Engineer: What is the starting design, and how does it sit on the target?

The target, a four helix bundle protein: MRNFRDLDIWKDARILVKEIYILTESLPENEKFGLISQINRCAISIPSNIAEGCAKSSNKDFCRFLEISLGSCYELETQLILCSDLEFISLEIAETKIIFIKNLERKIGSFINFLKKNNP

The starting binder, a nanobody: QLQLVESGGGLVQAGGSMRLSCAASGFKAILHMGWHRQAPGKQRELVAKIANVNARYDDSVKGRFTISRDNTKNTVYLQMNSLKVEDTAVYYCAALEYLLYWYIRYWGQGTQVTVSS

Co-folded model of the target and the binder:
Amino acid sequence: MRNFRDLDIWKDARILVKEIYILTESLPENEKFGLISQINRCAISIPSNIAEGCAKSSNKDFCRFLEISLGSCYELETQLILCSDLEFISLEIAETKIIFIKNLERKIGSFINFLKKNNP
Amino acid sequence: QLQLVESGGGLVQAGGSMRLSCAASGFKAILHMGWHRQAPGKQRELVAKIANVNARYDDSVKGRFTISRDNTKNTVYLQMNSLKVEDTAVYYCAALEYLLYWYIRYWGQGTQVTVSS
């Protein structure tokens, strides 16, 4: 069983949550229960599912939760693109954070592949 | 070089109007720009901010102040109407630069607004 606080993917996801909350403060107030709520929930689920996966007894179950985190990264990426499409944030702002998200996706994917090769 | 340049402050009688402007230069990605104010003996407080298409205001200035942005000049304006003595403060332009792994808030030098009774 891994200590989730030592994982680079968890540390990166933690930074991302803070950065996303700063971003969603800039969205229109009437999106409080719309995009703001959905984006914040999605961002939180990334480190949460990484941490929950660390508590699982098998690498197969761990990978299942990492795949949920990866899915949340794709969802968040989509939501930022939508924010740009709706002109709530500039394309430049969206692209800056999407680069961060894509780097995190790559790290999570690599970790999943590592765990599959080293099935306990 | 990153710069925020405020203009438009000064002395005004209560009930009057004033317009502040702030020009930003050298920034790569600004999430929002806005105005904060610091009255004597008080902490610096948000007045208004604007991000792309949406503005937010402190409750004490809603209906009296309007923030707007000219994207072609990367300039933000604060139109202050129905001014009160309690609006007396140094007004600071602020910009939030949103970067890959962090964000940085930058401040202008400040411009004095004095509202006399």

Analyst: The predictions give it no settled position on the target. Every structure and binding effect we discuss is computed, and none is an experimental finding. Residues are numbered sequentially along each chain, without an antibody numbering scheme.

Engineer: The first step is A51Q, in the binder's CDR2 loop. Would it hurt how this binder sticks to the target?

Analyst: A51 has no reliable contacts to go on, but yes, the substitution is predicted to hurt. The variant has no settled position either, so contacts can't explain why.

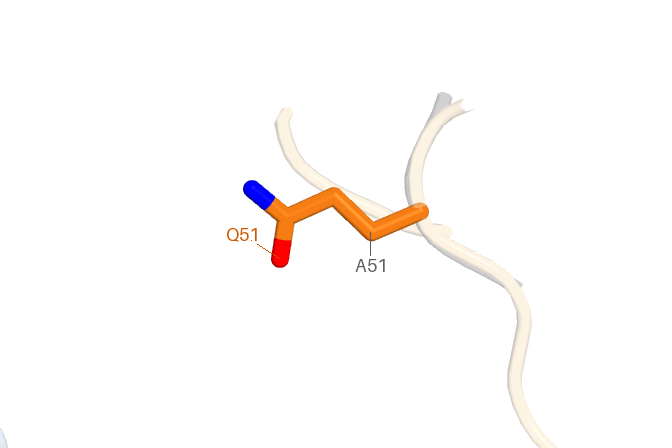
A51Q with the old binder laid onto the new pose, the old side chain gray and the new one orange; target residues, blue in close-ups, are too distant to draw here. Only one of the repeated predictions is pictured each time, with dashes for its possible hydrogen bonds; the text counts only contacts that most of the models share.

Engineer: Quick sanity check on A51S, at the same alanine: gain, loss, or wash?

Analyst: A predicted loss. Serine adds only a hydroxyl, but the binder's placement stays uncertain, and so does the cause. We keep alanine.

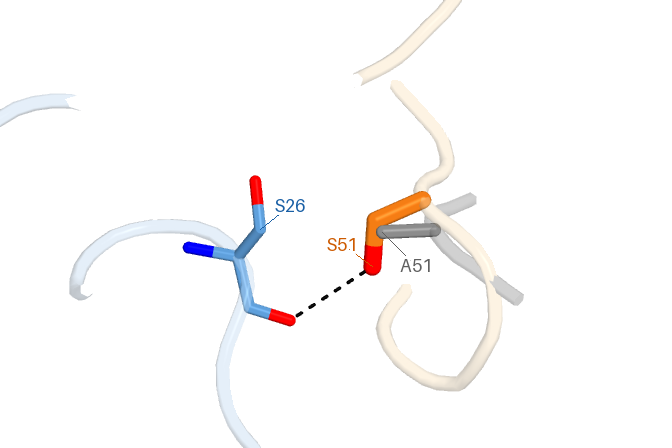
A51S on the binder, with target S26.

Engineer: Are Y101H and Y103I together, in CDR3, harmful or helpful to the complex?

Analyst: Neither tyrosine has an identifiable partner in the starting design. The pair is predicted to be harmful. With no dependable pose and both changed at once, I can't assign the blame.

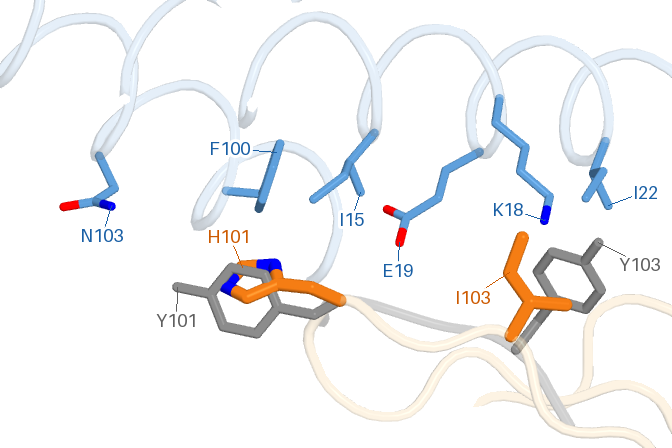
Y101H and Y103I, with target I15, K18, E19, I22, F100 and N103.

Engineer: Does binding survive W102K, also in CDR3, intact?

Analyst: What the tryptophan touches is unclear. And no, predicted binding weakens. A long, positively charged side chain leaves the binder just as hard to place, and the starting design remains the running best.

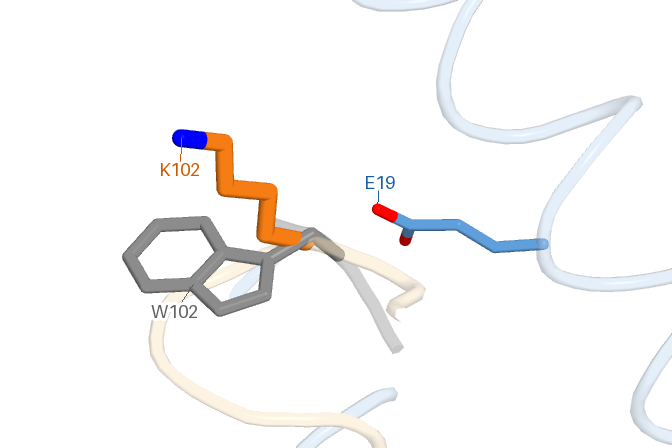
W102K, with target E19.

Engineer: Would replacing that same tryptophan with serine, W102S, hurt?

Analyst: No, it should help, according to the predictions. The binder now takes a defined position, with S102 making a backbone hydrogen bond to target E19. Since lysine fares poorly, I infer that a short side chain lets the loop approach the helix where long or bulky ones don't. W102S is carried forward in the running best.

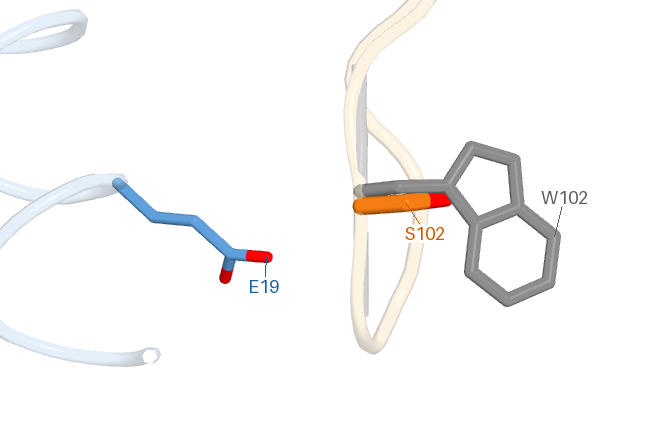
W102S, with target E19.

Engineer: L100F with Y101F, both in CDR3: gain, loss, or wash?

Analyst: Binder L100 rests against target I99 and F100 and makes a backbone hydrogen bond to target K97. Binder Y101 lies against target F100 and hydrogen bonds to target N103. The pair is a large predicted loss, and the pose becomes uncertain. Phenylalanine lacks tyrosine's hydroxyl and is bulkier than leucine; either change could matter.

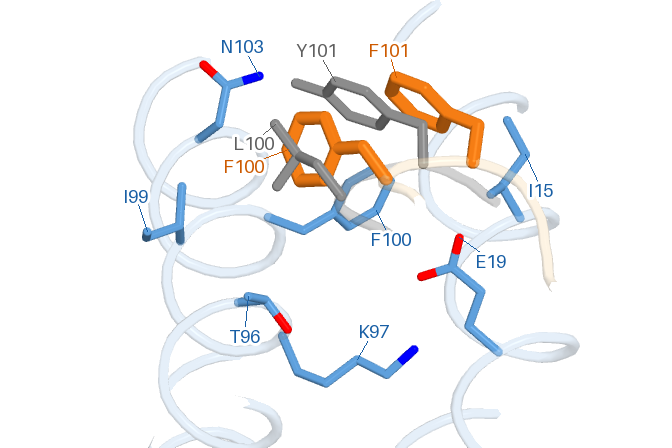
L100F and Y101F, with target residues including K97, I99, F100 and N103.

Engineer: Is L100H alone harmful or helpful?

Analyst: It replaces that same leucine against target I99 and F100, and is predicted to be very harmful. No reliable pose remains. A polar ring is probably a poor partner for those hydrophobic side chains.

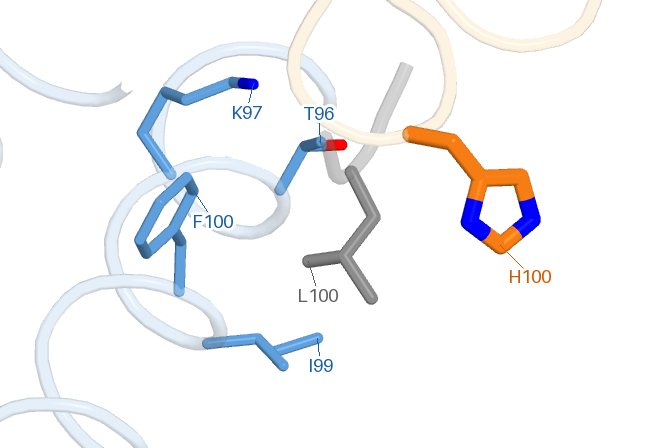
L100H laid onto the earlier design's pose, with target T96, K97, I99 and F100.

Engineer: Does binding survive A51L intact?

Analyst: In the running best, binder A51 sits against target S26. No, predicted binding weakens sharply, and the binder loses its defined placement. Glutamine and serine also rank below alanine, which suggests there is room for little more than a methyl group.

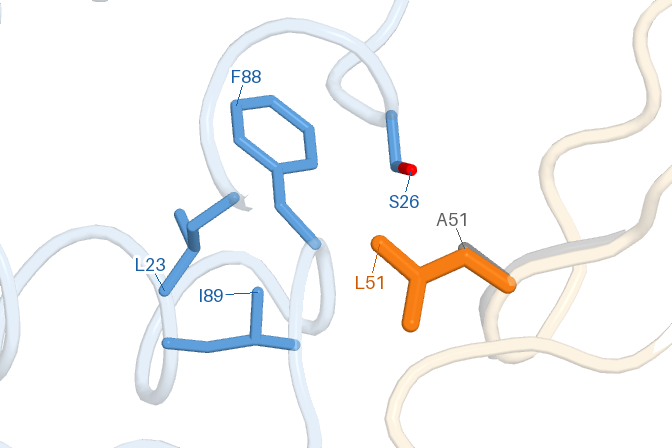
A51L, with target L23, S26, F88 and I89.

Engineer: Back in CDR3, would L100N hurt?

Analyst: This is again the leucine covering target I99 and F100. Yes, it's predicted to hurt badly, leaving no trustworthy pose. Asparagine is close to leucine in size but polar, so the position seems to need hydrophobic character.

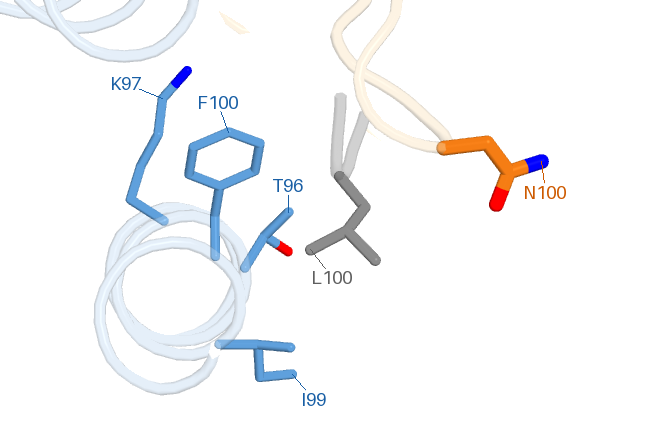
L100N, with target T96, K97, I99 and F100.

Engineer: Quick check on A29L, in CDR1: gain, loss, or wash?

Analyst: A29 only grazes target E92, I93 and T96. It's a predicted wash. Leucine settles against target E92 and I93. Elsewhere, binder N54 gains a hydrogen bond to the backbone of target F88, and binder L96 and L100 meet target I22 and T96 respectively, while binder Y98 loses its packing against target E19. Added contacts need not mean a better design, and A29 stays.

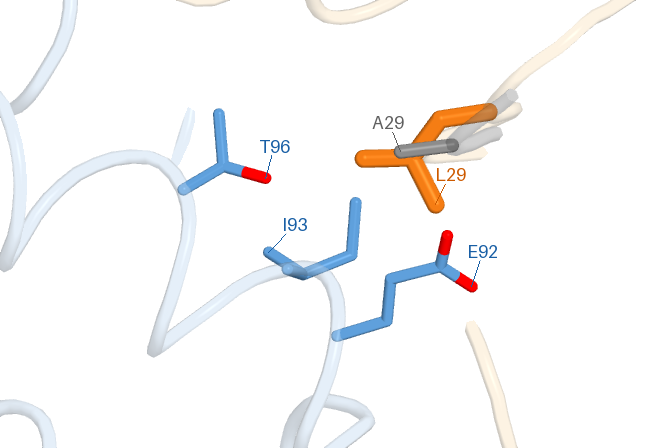
A29L, with target E92, I93 and T96.

Engineer: Is Y98R, in CDR3, harmful or helpful?

Analyst: Y98 lies against target E19, L23, I93 and K97, and hydrogen bonds to the backbone of that glutamate. The substitution is very harmful in the predictions, and the pose is no longer clear. Arginine may force a long, charged group into a partly hydrophobic site beside a lysine.

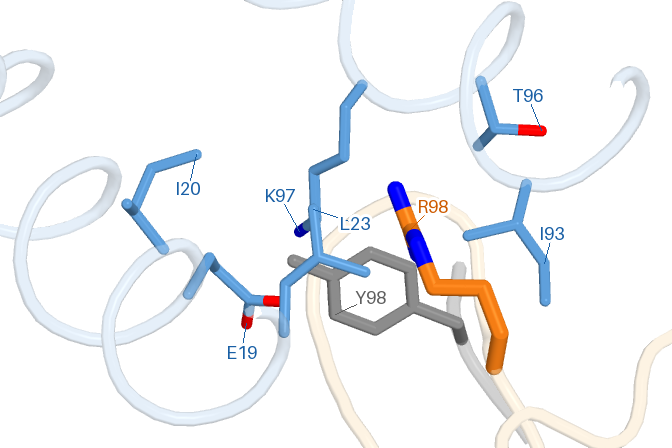
Y98R, with target E19, I20, L23, I93, T96 and K97.

Engineer: Does binding survive Y103L intact?

Analyst: Binder Y103 leans on target K18, E19 and I22. No, binding is expected to weaken, and the variant can't be placed reliably. A flat aromatic ring may cover this helix surface better than a branched side chain, which also fits the paired step containing Y103I.

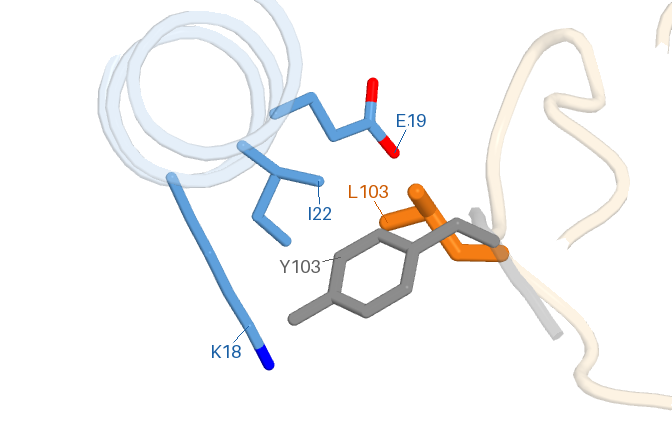
Y103L, with target K18, E19 and I22.

Engineer: Would N52Y in CDR2, together with Y101M, hurt?

Analyst: Binder N52 hydrogen bonds to the backbone of target E87, while Y101 engages target F100 and N103. Yes, the pair is predicted to hurt, and its pose is unresolved. Tyrosine could crowd the target loop, and methionine has neither ring nor hydroxyl, but this step doesn't separate the effects.

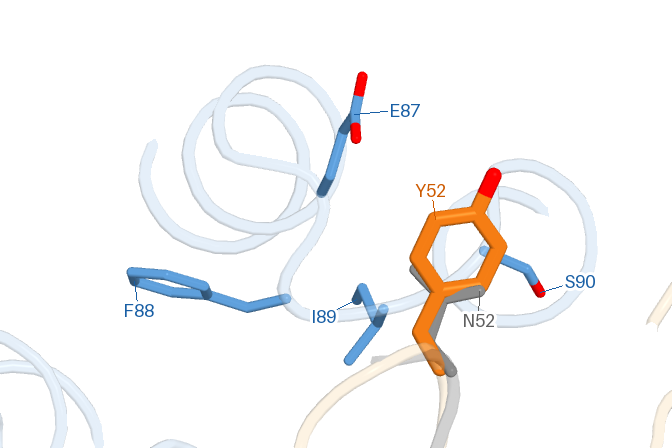
N52Y, with target E87, F88, I89 and S90.

Engineer: And Y98A: gain, loss, or wash?

Analyst: That removes the tyrosine lying among target E19, L23, I93 and K97. It's a large predicted gain. Alanine only brushes target I93, T96 and K97, and binder L100 loses its backbone hydrogen bond to that lysine. But CDR2 engages further: binder V53 meets target F88, and binder N54 both rests against target L27 and hydrogen bonds to its backbone.

My inference is that tyrosine, despite its contacts, props the surfaces apart, and that arginine is too large to relieve this. The running best now carries W102S and Y98A.

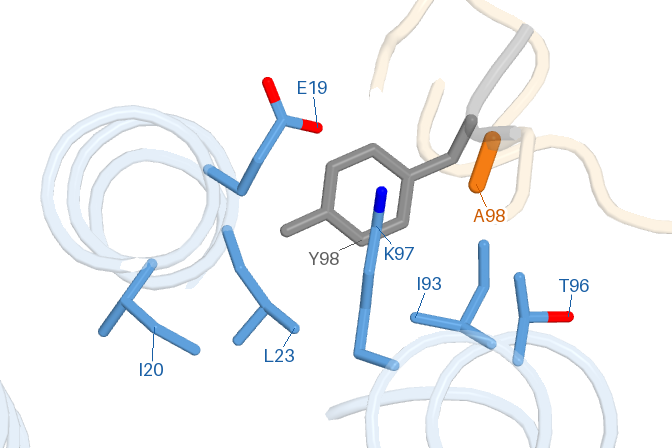
Y98A, with target E19, I20, L23, I93, T96 and K97.

Engineer: Is A98S with S102G harmful or helpful?

Analyst: A98 makes those light contacts, and S102 now has backbone hydrogen bonds to target E19 and K97. The prediction is harmful. S98 adds hydrogen bonds to target T96 and K97, and G102 keeps the backbone bonds, but binder V53, N54 and L100 lose their packing against target F88, L27 and F100 respectively. Burying a hydroxyl may cost more than it returns, or glycine may loosen the loop. Neither is kept.

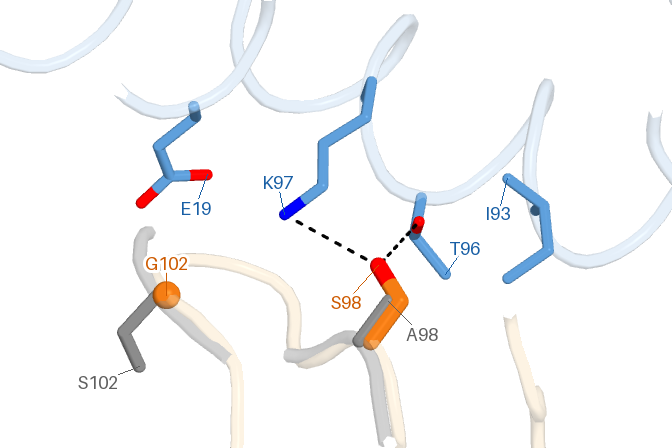
A98S and S102G, with target E19, I93, T96 and K97.

Engineer: Does binding survive I30V, in CDR1, intact?

Analyst: I30 has only glancing contact with target I93. Yes, predicted binding is essentially intact. Valine skims the same residue, so the missing carbon probably does little. The running best keeps isoleucine.

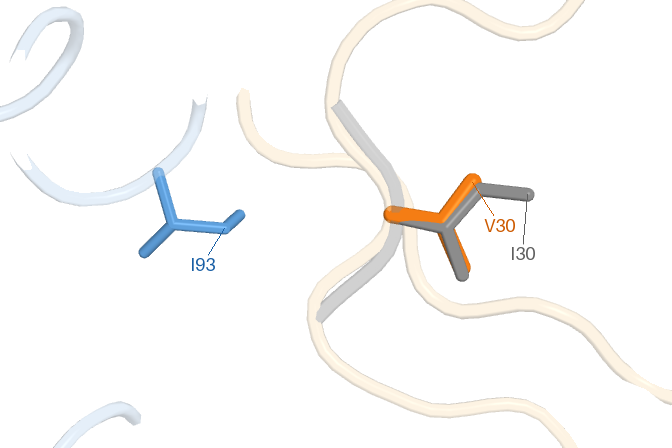
I30V, with target I93.

Engineer: Would A51Q hurt on the current running best?

Analyst: A51 still sits against target S26. Yes, it's predicted to hurt a great deal. Glutamine keeps that contact, but binder V53 and N54 no longer lie against target F88 and L27. The longer side chain probably pushes CDR2 outward.

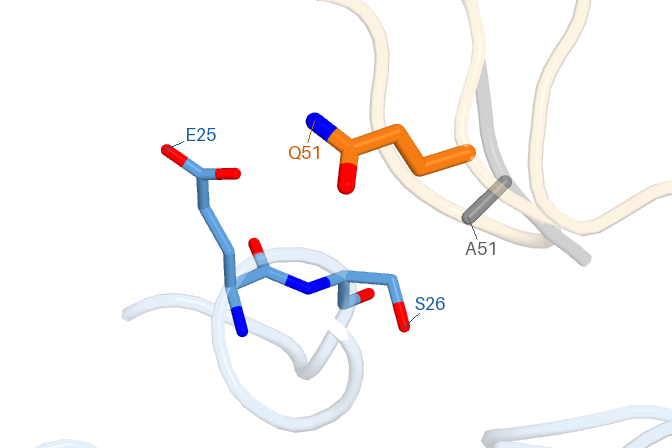
A51Q, with target E25 and S26.

Engineer: A51L combined with S102K: gain, loss, or wash?

Analyst: These replace the alanine against target S26 and the serine bonded to target E19 and K97. It's a large predicted loss. L51 still touches target S26, while K102 keeps only the backbone bond to target E19. Binder L31, N52 and N54 lose their packing against target S26, I89 and L27 respectively. Crowding is plausible at both sites, and each substitution fares poorly alone in an earlier design, but their shares here are unknown.

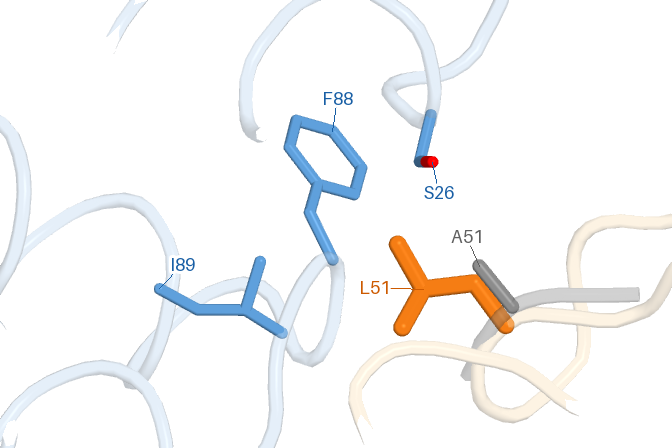
A51L, with target S26, F88 and I89.

Engineer: Is R56K in CDR2, together with L100P, harmful or helpful?

Analyst: R56 hydrogen bonds to the backbone of target E25 and L27, and L100 rests on target I99 and F100. The pair is predicted to be helpful. K56 keeps only the bond to target E25, and P100 sits against target T96 and I99. Proline is compact and nonpolar, unlike the other replacements there, and may stiffen CDR3 in a suitable shape. Neither substitution is isolated, so the credit belongs to the pair, and both are carried forward.

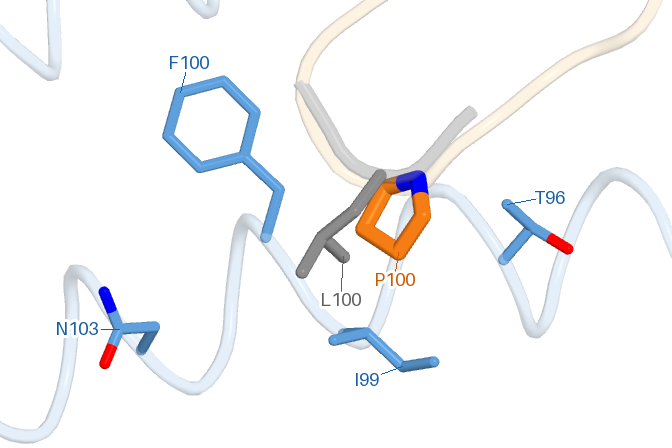
L100P, with target T96, I99, F100 and N103.

Engineer: Which design ranks best overall?

Analyst: The one carrying R56K, Y98A, L100P and W102S. Its predicted binding is far better than the start's, and its modelled interface is well defined.

Its sequence: QLQLVESGGGLVQAGGSMRLSCAASGFKAILHMGWHRQAPGKQRELVAKIANVNAKYDDSVKGRFTISRDNTKNTVYLQMNSLKVEDTAVYYCAALEALPYSYIRYWGQGTQVTVSS

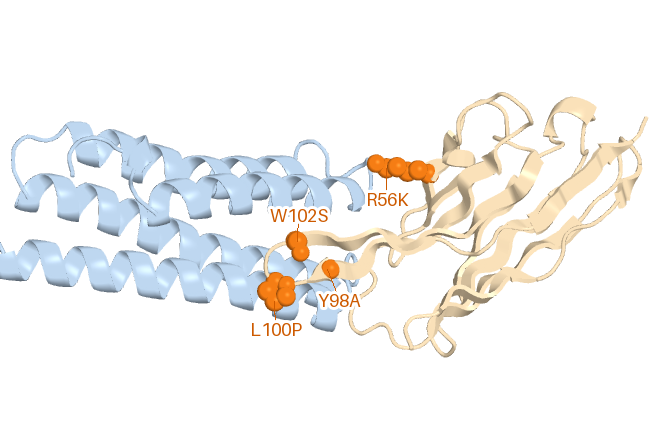
The whole final complex, with the target pale blue, the binder pale orange and the side chains that differ from the start as orange spheres.

Engineer: So what does this target want from a binder?

Analyst: The predictions favor a CDR3 that lies close against the target's helices, with small side chains at binder positions 98 and 102, here alanine and serine. In that arrangement, binder S102 makes backbone hydrogen bonds to target E19 and K97, and binder L99 makes one to the same lysine. Binder position 100 suits a nonpolar, nonaromatic residue against target I99. Tyrosine is favored at binder 103, against target E19, I22 and K97, and at binder 101, against target F100 and N103, though the evidence for 101 comes only from paired substitutions.

In CDR2, they favor alanine at 51 against target S26, with polar N52, N54 and K56 reaching the target backbone at E87 and from E25 to L27. In CDR1, L31 covers target I22, S26 and I93, while binder positions 29 and 30 tolerate the substitutions tried.

They argue against anything larger than alanine at binder 51, long or bulky side chains at 98 and 102, polar ones at 100, and giving up the ring at 103. Across the interface, they favor a close overall fit more than extra contacts from any one side chain.